Side-chain swaps in a minibinder against UspA

The target was the universal stress protein UspA from Halobacteria.

Target sequence: MRYLAATDGDQTNEVLLEYLEPRLRPADTVHVVQSFEGQGEAAVVEEDSDKYVRGREALDGLAERLGESADVRTHQLARGNEPHEDVLQFAHEHDVDEIVLGIRQRPGTKRALFGSTAEAVLQGADRPVVALPLPDS

Starting binder sequence: GVVYEDPDYPDFVFVFDAHPEYGRAAAEGDEEAVERFDEEHRNPPVVLVPVGLDEDGRPYVAVVILDEENLAAYAEDPRAFVARFRR

The two are predicted to dock like this:
Amino acid sequence: MRYLAATDGDQTNEVLLEYLEPRLRPADTVHVVQSFEGQGEAAVVEEDSDKYVRGREALDGLAERLGESADVRTHQLARGNEPHEDVLQFAHEHDVDEIVLGIRQRPGTKRALFGSTAEAVLQGADRPVVALPLPDS
Amino acid sequence: GVVYEDPDYPDFVFVFDAHPEYGRAAAEGDEEAVERFDEEHRNPPVVLVPVGLDEDGRPYVAVVILDEENLAAYAEDPRAFVARFRR
Repeated sequence: MRYLAATDGDQTNEVLLEYLEPRLRPADTVHVVQSFEGQGEAAVVEEDSDKYVRGREALDGLAERLGESADVRTHQLARGNEPHEDVLQFAHEHDVDEIVLGIRQRPGTKRALFGSTAEAVLQGADRPVVALPLPDS
Repeated sequence: GVVYEDPDYPDFVFVFDAHPEYGRAAAEGDEEAVERFDEEHRNPPVVLVPVGLDEDGRPYVAVVILDEENLAAYAEDPRAFVARFRR
């Protein structure tokens, strides 16, 4: 099975591990995708910026943990796109079976609260989207 | 299945075919029952399956809570599992 796991930071990475680690098989492929929002500015993402470096380190750590179970590949995308565009385009380009992303919970309840990225992914998706509840901040 | 329209997401129509009692509570606005269900399942993963458009052009999204039973079935054969919720 081919997965696209979208991440925006350490909290999402932790829930991705909890979801993927027990289910992955050796024949599976996981594409872990971090998208830097472009809106015309992503083309200038410097490789030594704190966001890029911390993101790379987090992705490498996640890939090390999951790589014992499956073929894990990491991607930092700075294509000038909004995050949902990168997710949908990458999912199509790599023919993934499942998109995995994190969602917030509404304050005072455990019901989902889709962010703008998750909402936009759902509007354009043609394949299953697994939404992982993130812990309250 | 039970159809639910969330005022926070007016561009979607949600369908709760895997958990009709949960979908019924959500459709009736019984927020305490929804919260009890979520607590009993301890923030389960949720599969959101885009299954088409409604008569007004809004996306239908099937909502499948991956509790212990559904998670096992989904993991065994994800395509067969989600196909049960398409029209």

All structures, and all effects on binding, were computed rather than measured.

The first candidate carried the swap N43S. Judged against the running best, at this point the starting design, it conferred diminished predicted binding. Binder N43 sat in a loop and rested against target P133, and with serine there the binder could not be placed reliably on the target. Serine is shorter than asparagine and lacks its amide, so it may have offered too little surface to the proline ring. The swap was dropped.

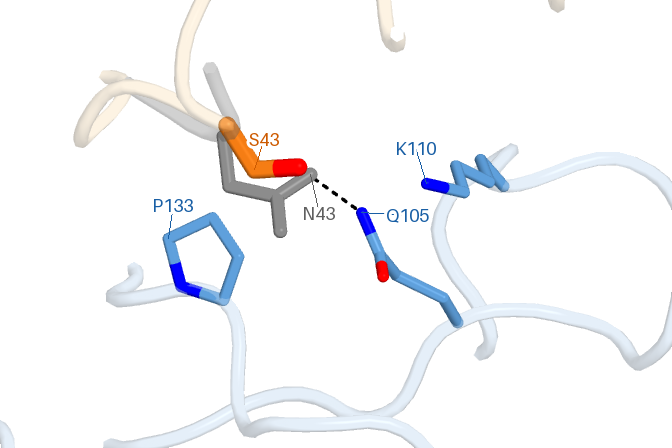
Close-up of N43S, with the old side chain in gray, the new one in orange, and target Q105, K110 and P133 in blue. These views use one predicted model apiece and draw its polar contacts as dashes; the discussion ignores those that don't recur across predictions.

F12Q was flagged for a predicted loss of affinity. From its binder loop, F12 had lain against E119, L122 and Q123 on a target helix, whereas the glutamine variant had no dependable docked position. A phenyl ring can cover both a leucine and the carbon stems of nearby polar side chains, and a flexible amide was probably a poor substitute in that role. F12 stayed.

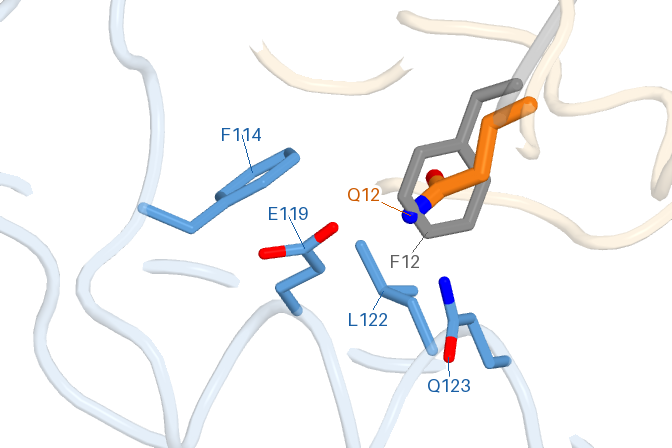
The F12Q swap, shown with target F114, E119, L122 and Q123.

What N43A did to modelled binding, relative to the running best, was reduce it. As with serine, a complex in which binder N43 touched target P133 gave way to an uncertain one. Two small replacements, one polar and one nonpolar, had now fared alike, which suggested that the size of this side chain mattered more than its polarity. Asparagine was retained.

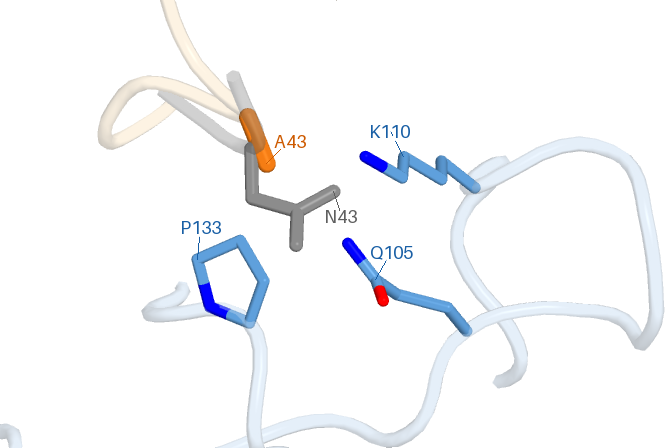
The N43A swap, shown with target Q105, K110 and P133.

Judged against the running best, Y9N conferred no real change in predicted binding. Binder Y9, in a loop, had hydrogen-bonded to the backbone of target F114 and leaned on F114 and E119. Asparagine merely grazed E119. The tyrosine's contacts therefore seemed to be worth less than they looked, a reminder that seeing a hydrogen bond in a model does not establish its value. With no gain, the swap was left behind.

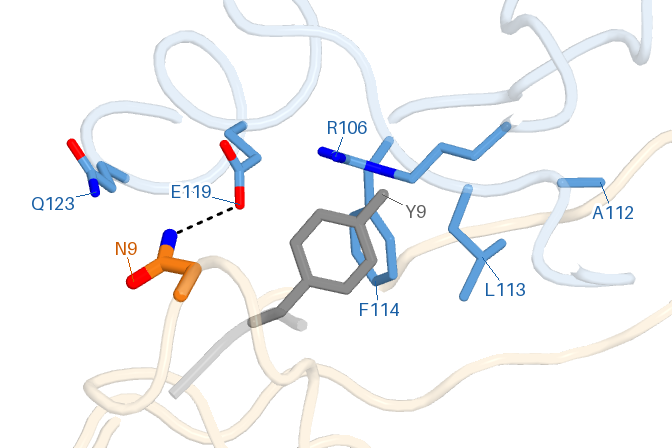
The Y9N swap, with target residues including R106, F114, E119 and Q123.

P50A drew a flag for lower predicted affinity. Binder P50, on the second strand, had sat against A125 in a target loop, and the alanine variant found no well-defined place on the target. Proline restricts the backbone as well as supplying a small nonpolar ring, but the contacts could not show whether either property accounted for the loss. The starting design remained the running best.

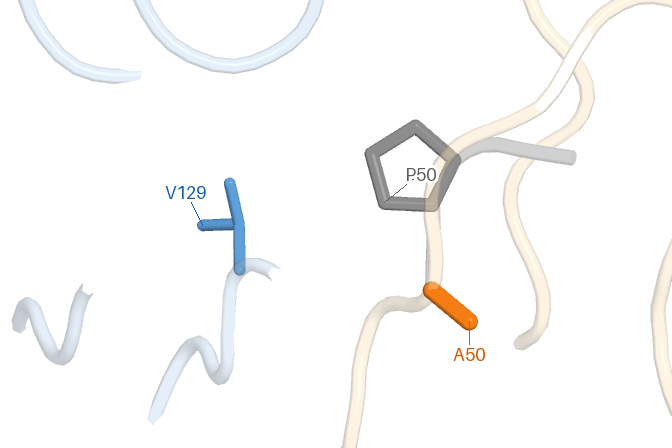
The P50A swap, with the old binder laid onto the new pose and target V129 drawn.

What D38W did to predicted binding was essentially nothing. Binder D38, on the second helix, had touched target K110, while tryptophan formed no lasting contact with the target. The aspartate's contact was apparently dispensable, and a large aromatic side chain has little to contribute unless it finds a surface to lie on. The swap was not kept.

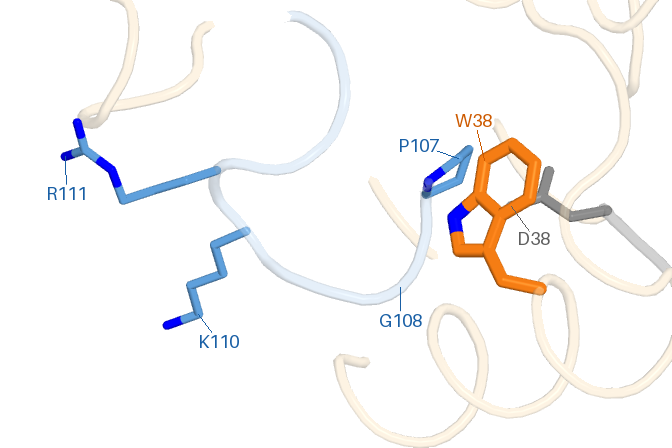
The D38W swap, shown with target P107, G108, K110 and R111.

Compared with the running best, Y9D conferred weaker computed binding. The tyrosine's contacts with target F114 and E119 gave way to a complex whose arrangement was unclear. Asparagine had been tolerated at this loop position, and aspartate is nearly the same size, so loss of the ring alone was an unlikely cause. Repulsion between the new negative charge and target E119 would fit both results. Y9 stayed.

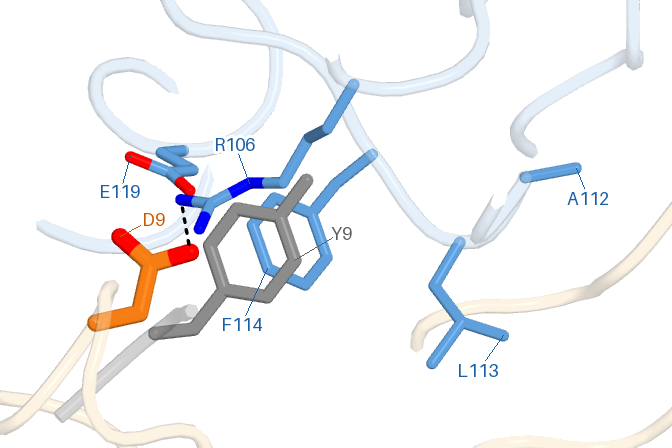
The Y9D swap, shown with target R106, A112, L113, F114 and E119.

The flag on P78D was a possible loss of modelled affinity. Binder P78, in the fourth helix, had nestled against target M1, and with aspartate the binder's placement became unreliable. A carboxylate is a poor partner for a methionine side chain, and this one would also have been near target D97, which formed a salt bridge with the neighboring binder residue R79. Either mismatch could have contributed, and the swap was discarded.

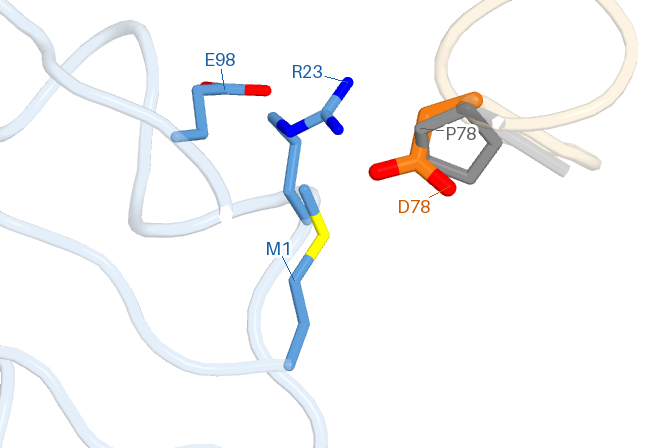
The P78D swap, shown with target M1, R23 and E98.

Relative to the running best, Y4T did essentially nothing to predicted binding. Binder Y4, a loop residue, had only brushed target R111, so there was little direct contact to lose. The threonine variant could not be docked with certainty, however, which made the tie weak evidence that this position was free to vary. The running best was unchanged.

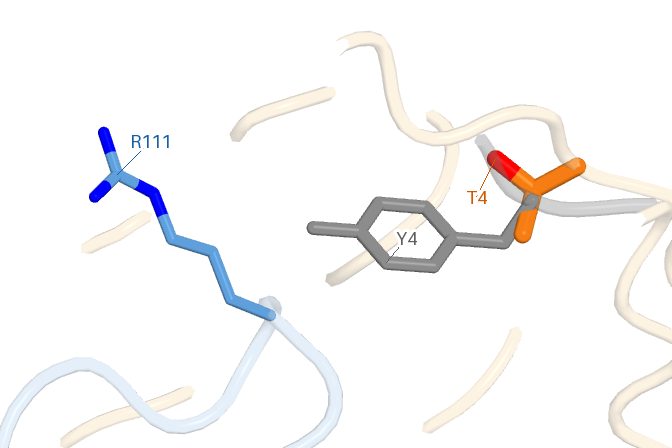
The Y4T swap, shown with target R111.

Judged against the running best, N43F conferred no appreciable change in expected binding. Phenylalanine preserved this binder loop's contact with target P133 and also reached Q105 and K110. Set beside serine and alanine, it supported the idea that the starting design needed some bulk here. Yet the wider contact brought no advantage, perhaps because flexible, polar glutamine and lysine side chains make a poor pocket for a ring. N43 was kept.

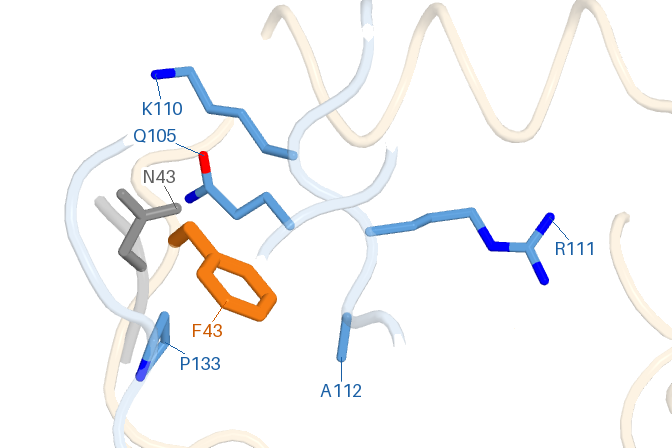
The N43F swap, shown with target Q105, K110, R111, A112 and P133.

E35L was flagged as making little difference to predicted affinity. Binder E35, on the second helix, had no consistent partner on the target, whereas leucine settled against target T109 and K110. As with N43F, new contact around K110 went unrewarded, which suggested that this polar stretch had little to offer a hydrophobic side chain. The swap was set aside.

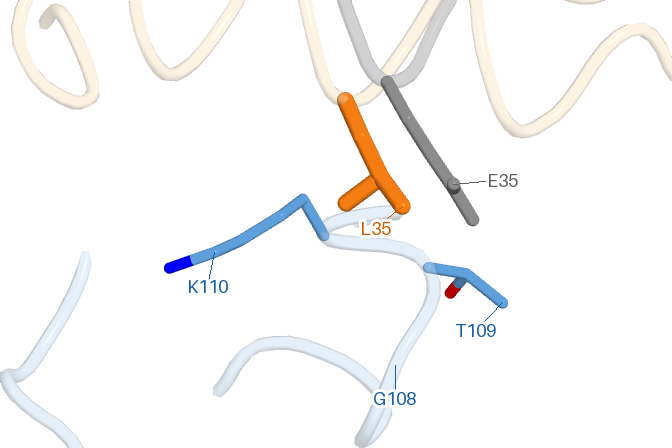
The E35L swap, shown with target G108, T109 and K110.

What P50E did to computed binding was next to nothing. Glutamate gave up the proline's contact with target A125 without finding a stable replacement, and the binder shifted on the target. Binder N43 came away from target P133, binder P45 from target L132, and binder L48 from target F114. The contacts did not explain why this candidate held level when alanine at the same strand position had not. P50 stayed.

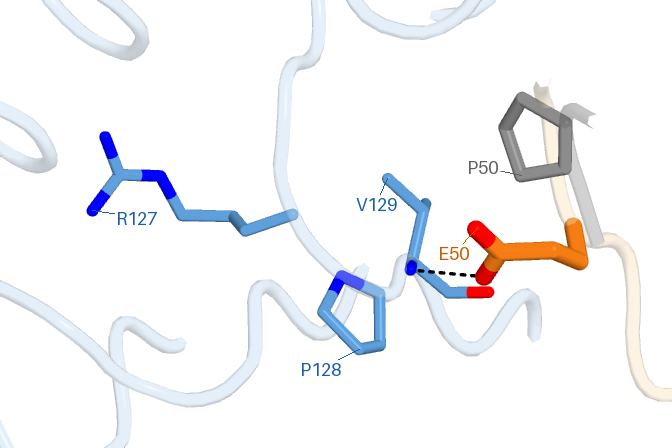
The P50E swap, with the old binder laid onto the new pose and target R127, P128 and V129 drawn.

Set against the running best, V46D conferred about the same predicted binding. Binder V46, on the second strand, had shared a backbone hydrogen bond with target A131, the kind of link that pairs strands in a sheet. Aspartate only skimmed target V129, V130 and A131, and binder N43 lost its contact with target P133. Valine suits a strand better than aspartate does, which might explain the looser pairing, though not the absence of a penalty. The swap was not carried forward.

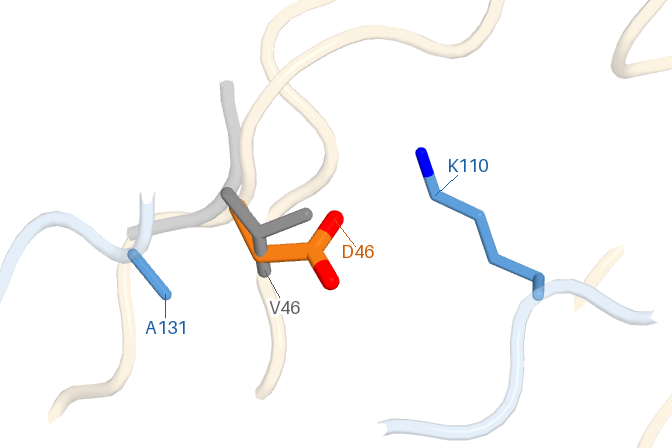
The V46D swap, shown with target K110 and A131.

P44D was flagged for a large gain in predicted affinity. The position lay in the binder loop just before the second strand, and both proline and aspartate made only glancing contact with target P133. The differences appeared elsewhere. Binder V47 now rested on target V130, and binder P50 extended its contact to target D126 and R127, while binder N43 left target P133 and binder Y74 left target V130.

Since the aspartate had no close partner, its effect was probably indirect. Binder P44 and P45 had formed a stiff pair of prolines, and replacing one may have let the following strand settle more closely along the target. This candidate became the running best.

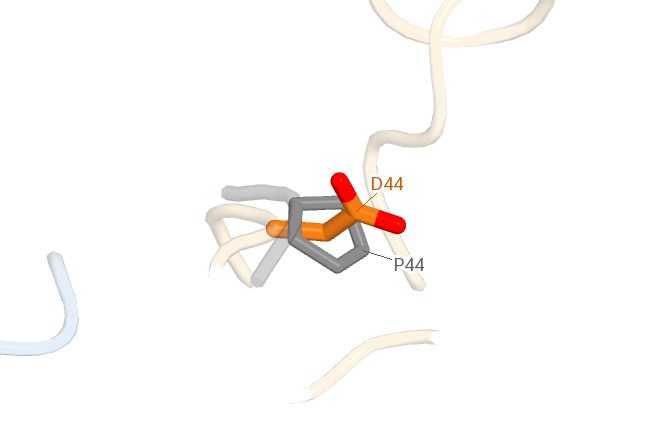
The P44D swap, with no target residue close enough to be drawn.

What R86H did to modelled binding, relative to the new running best, was essentially nothing. Binder R86, in the loop at the end of the chain, had lightly touched target D126, R127 and P128, and histidine made no persistent contact. An arginine near an aspartate can look like a useful charge pair, but this one seemed too peripheral to matter. Only P44D was carried forward.

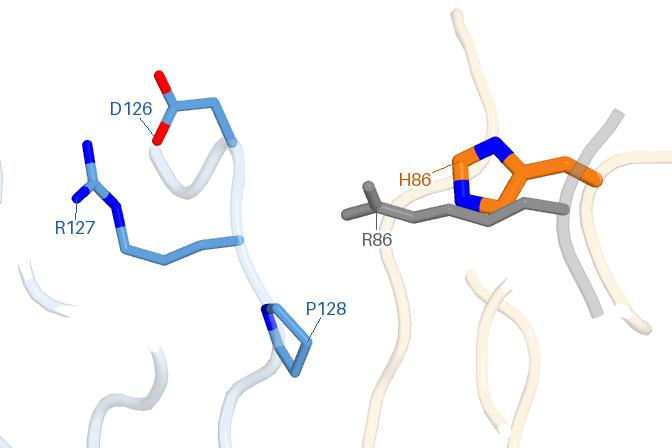
The R86H swap, shown with target D126, R127 and P128.

Judged against the running best, A26L conferred improved predicted binding. Neither alanine nor leucine at this site on the binder's first helix kept up any contact with the target. The new contact arose elsewhere, between binder D11 and target Q123. Leucine suits a helix and might have improved packing within the binder, thereby adjusting the loop that carried D11, but the contacts did not establish a mechanism. A26L/P44D became the running best.

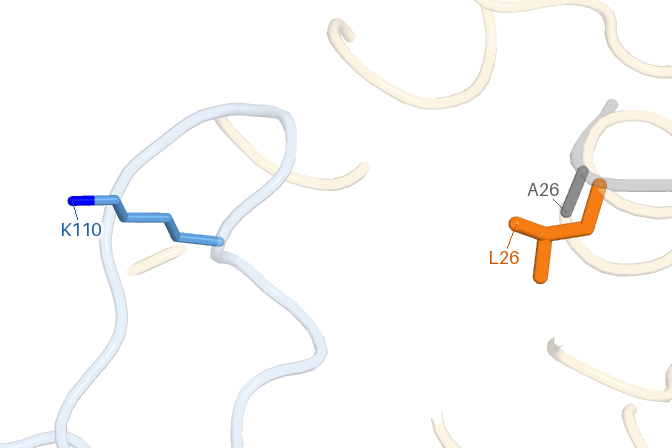
The A26L swap, shown with target K110.

L66A raised a flag for reduced predicted affinity. Binder L66, in a loop, had made only light contact with target Y19 and V130, and alanine lost even that. Binder Y74 and A75, on the third helix, also stopped packing against target R23. New contacts from binder L48 to target V129 and from binder P59 to target Q123 evidently did not compensate. The leucine may have acted as a brace that held the third helix against the target, and it was retained.

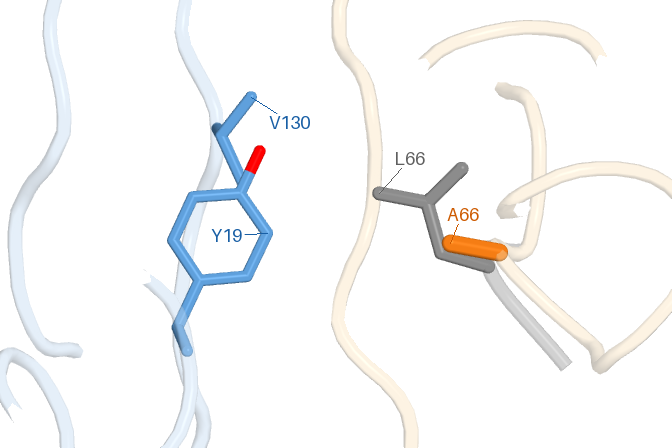
The L66A swap, shown with target Y19 and V130.

The best design overall was A26L/P44D, which was predicted to bind far better than the start and gave a confidently modelled interface.

Final binder sequence: GVVYEDPDYPDFVFVFDAHPEYGRALAEGDEEAVERFDEEHRNDPVVLVPVGLDEDGRPYVAVVILDEENLAAYAEDPRAFVARFRR

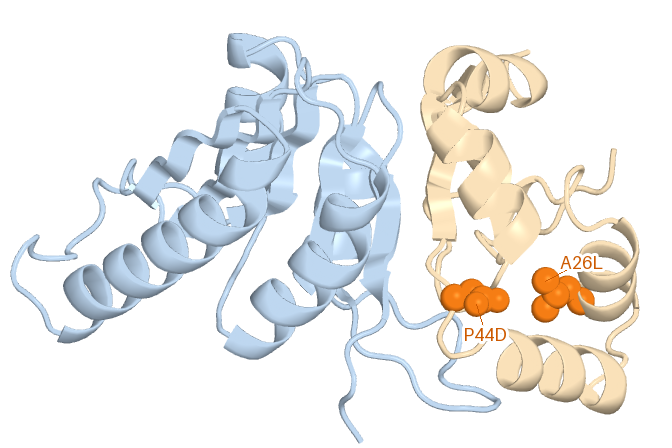
The whole final complex, with the target in pale blue, the binder in pale orange, and the side chains changed by A26L/P44D as orange spheres.

Taken together, the predictions favored a binder that laid a strand along the target's own, with backbone hydrogen bonds from binder V46 and L48 to target A131 and V129, although V46D was tolerated. Nonpolar side chains surrounded that pairing: binder P45 lay on target L132, V47 on target V130, L48 on target F114 and L122, and P50 on the target loop from A125 to R127. Beside the strand, the predictions preferred an aromatic ring to an amide at binder position 12, against target E119, L122 and Q123. Binder Y9, F14 and V61 helped cover the same patch around target F114 and L122.

The binder's later helices supplied the other part of the interface. Binder L71 met target Y19, Y74 lay against target R23 and hydrogen-bonded to target E98, P78 met target M1, and the positive R79 paired with target D97. Of these, only P78 was varied, and proline was favored over aspartate.

The predictions argued against negative charge at binder positions 9 and 78, glutamine at 12, alanine at 50 or 66, and, at least in the starting design, small side chains at 43. Extra hydrophobic contact around target K110 earned nothing. What they favored was keeping the nonpolar center of the interface intact, with aspartate in place of proline at binder position 44 and leucine at 26 and 66, residues that had little or no contact with the target but may have positioned those that did.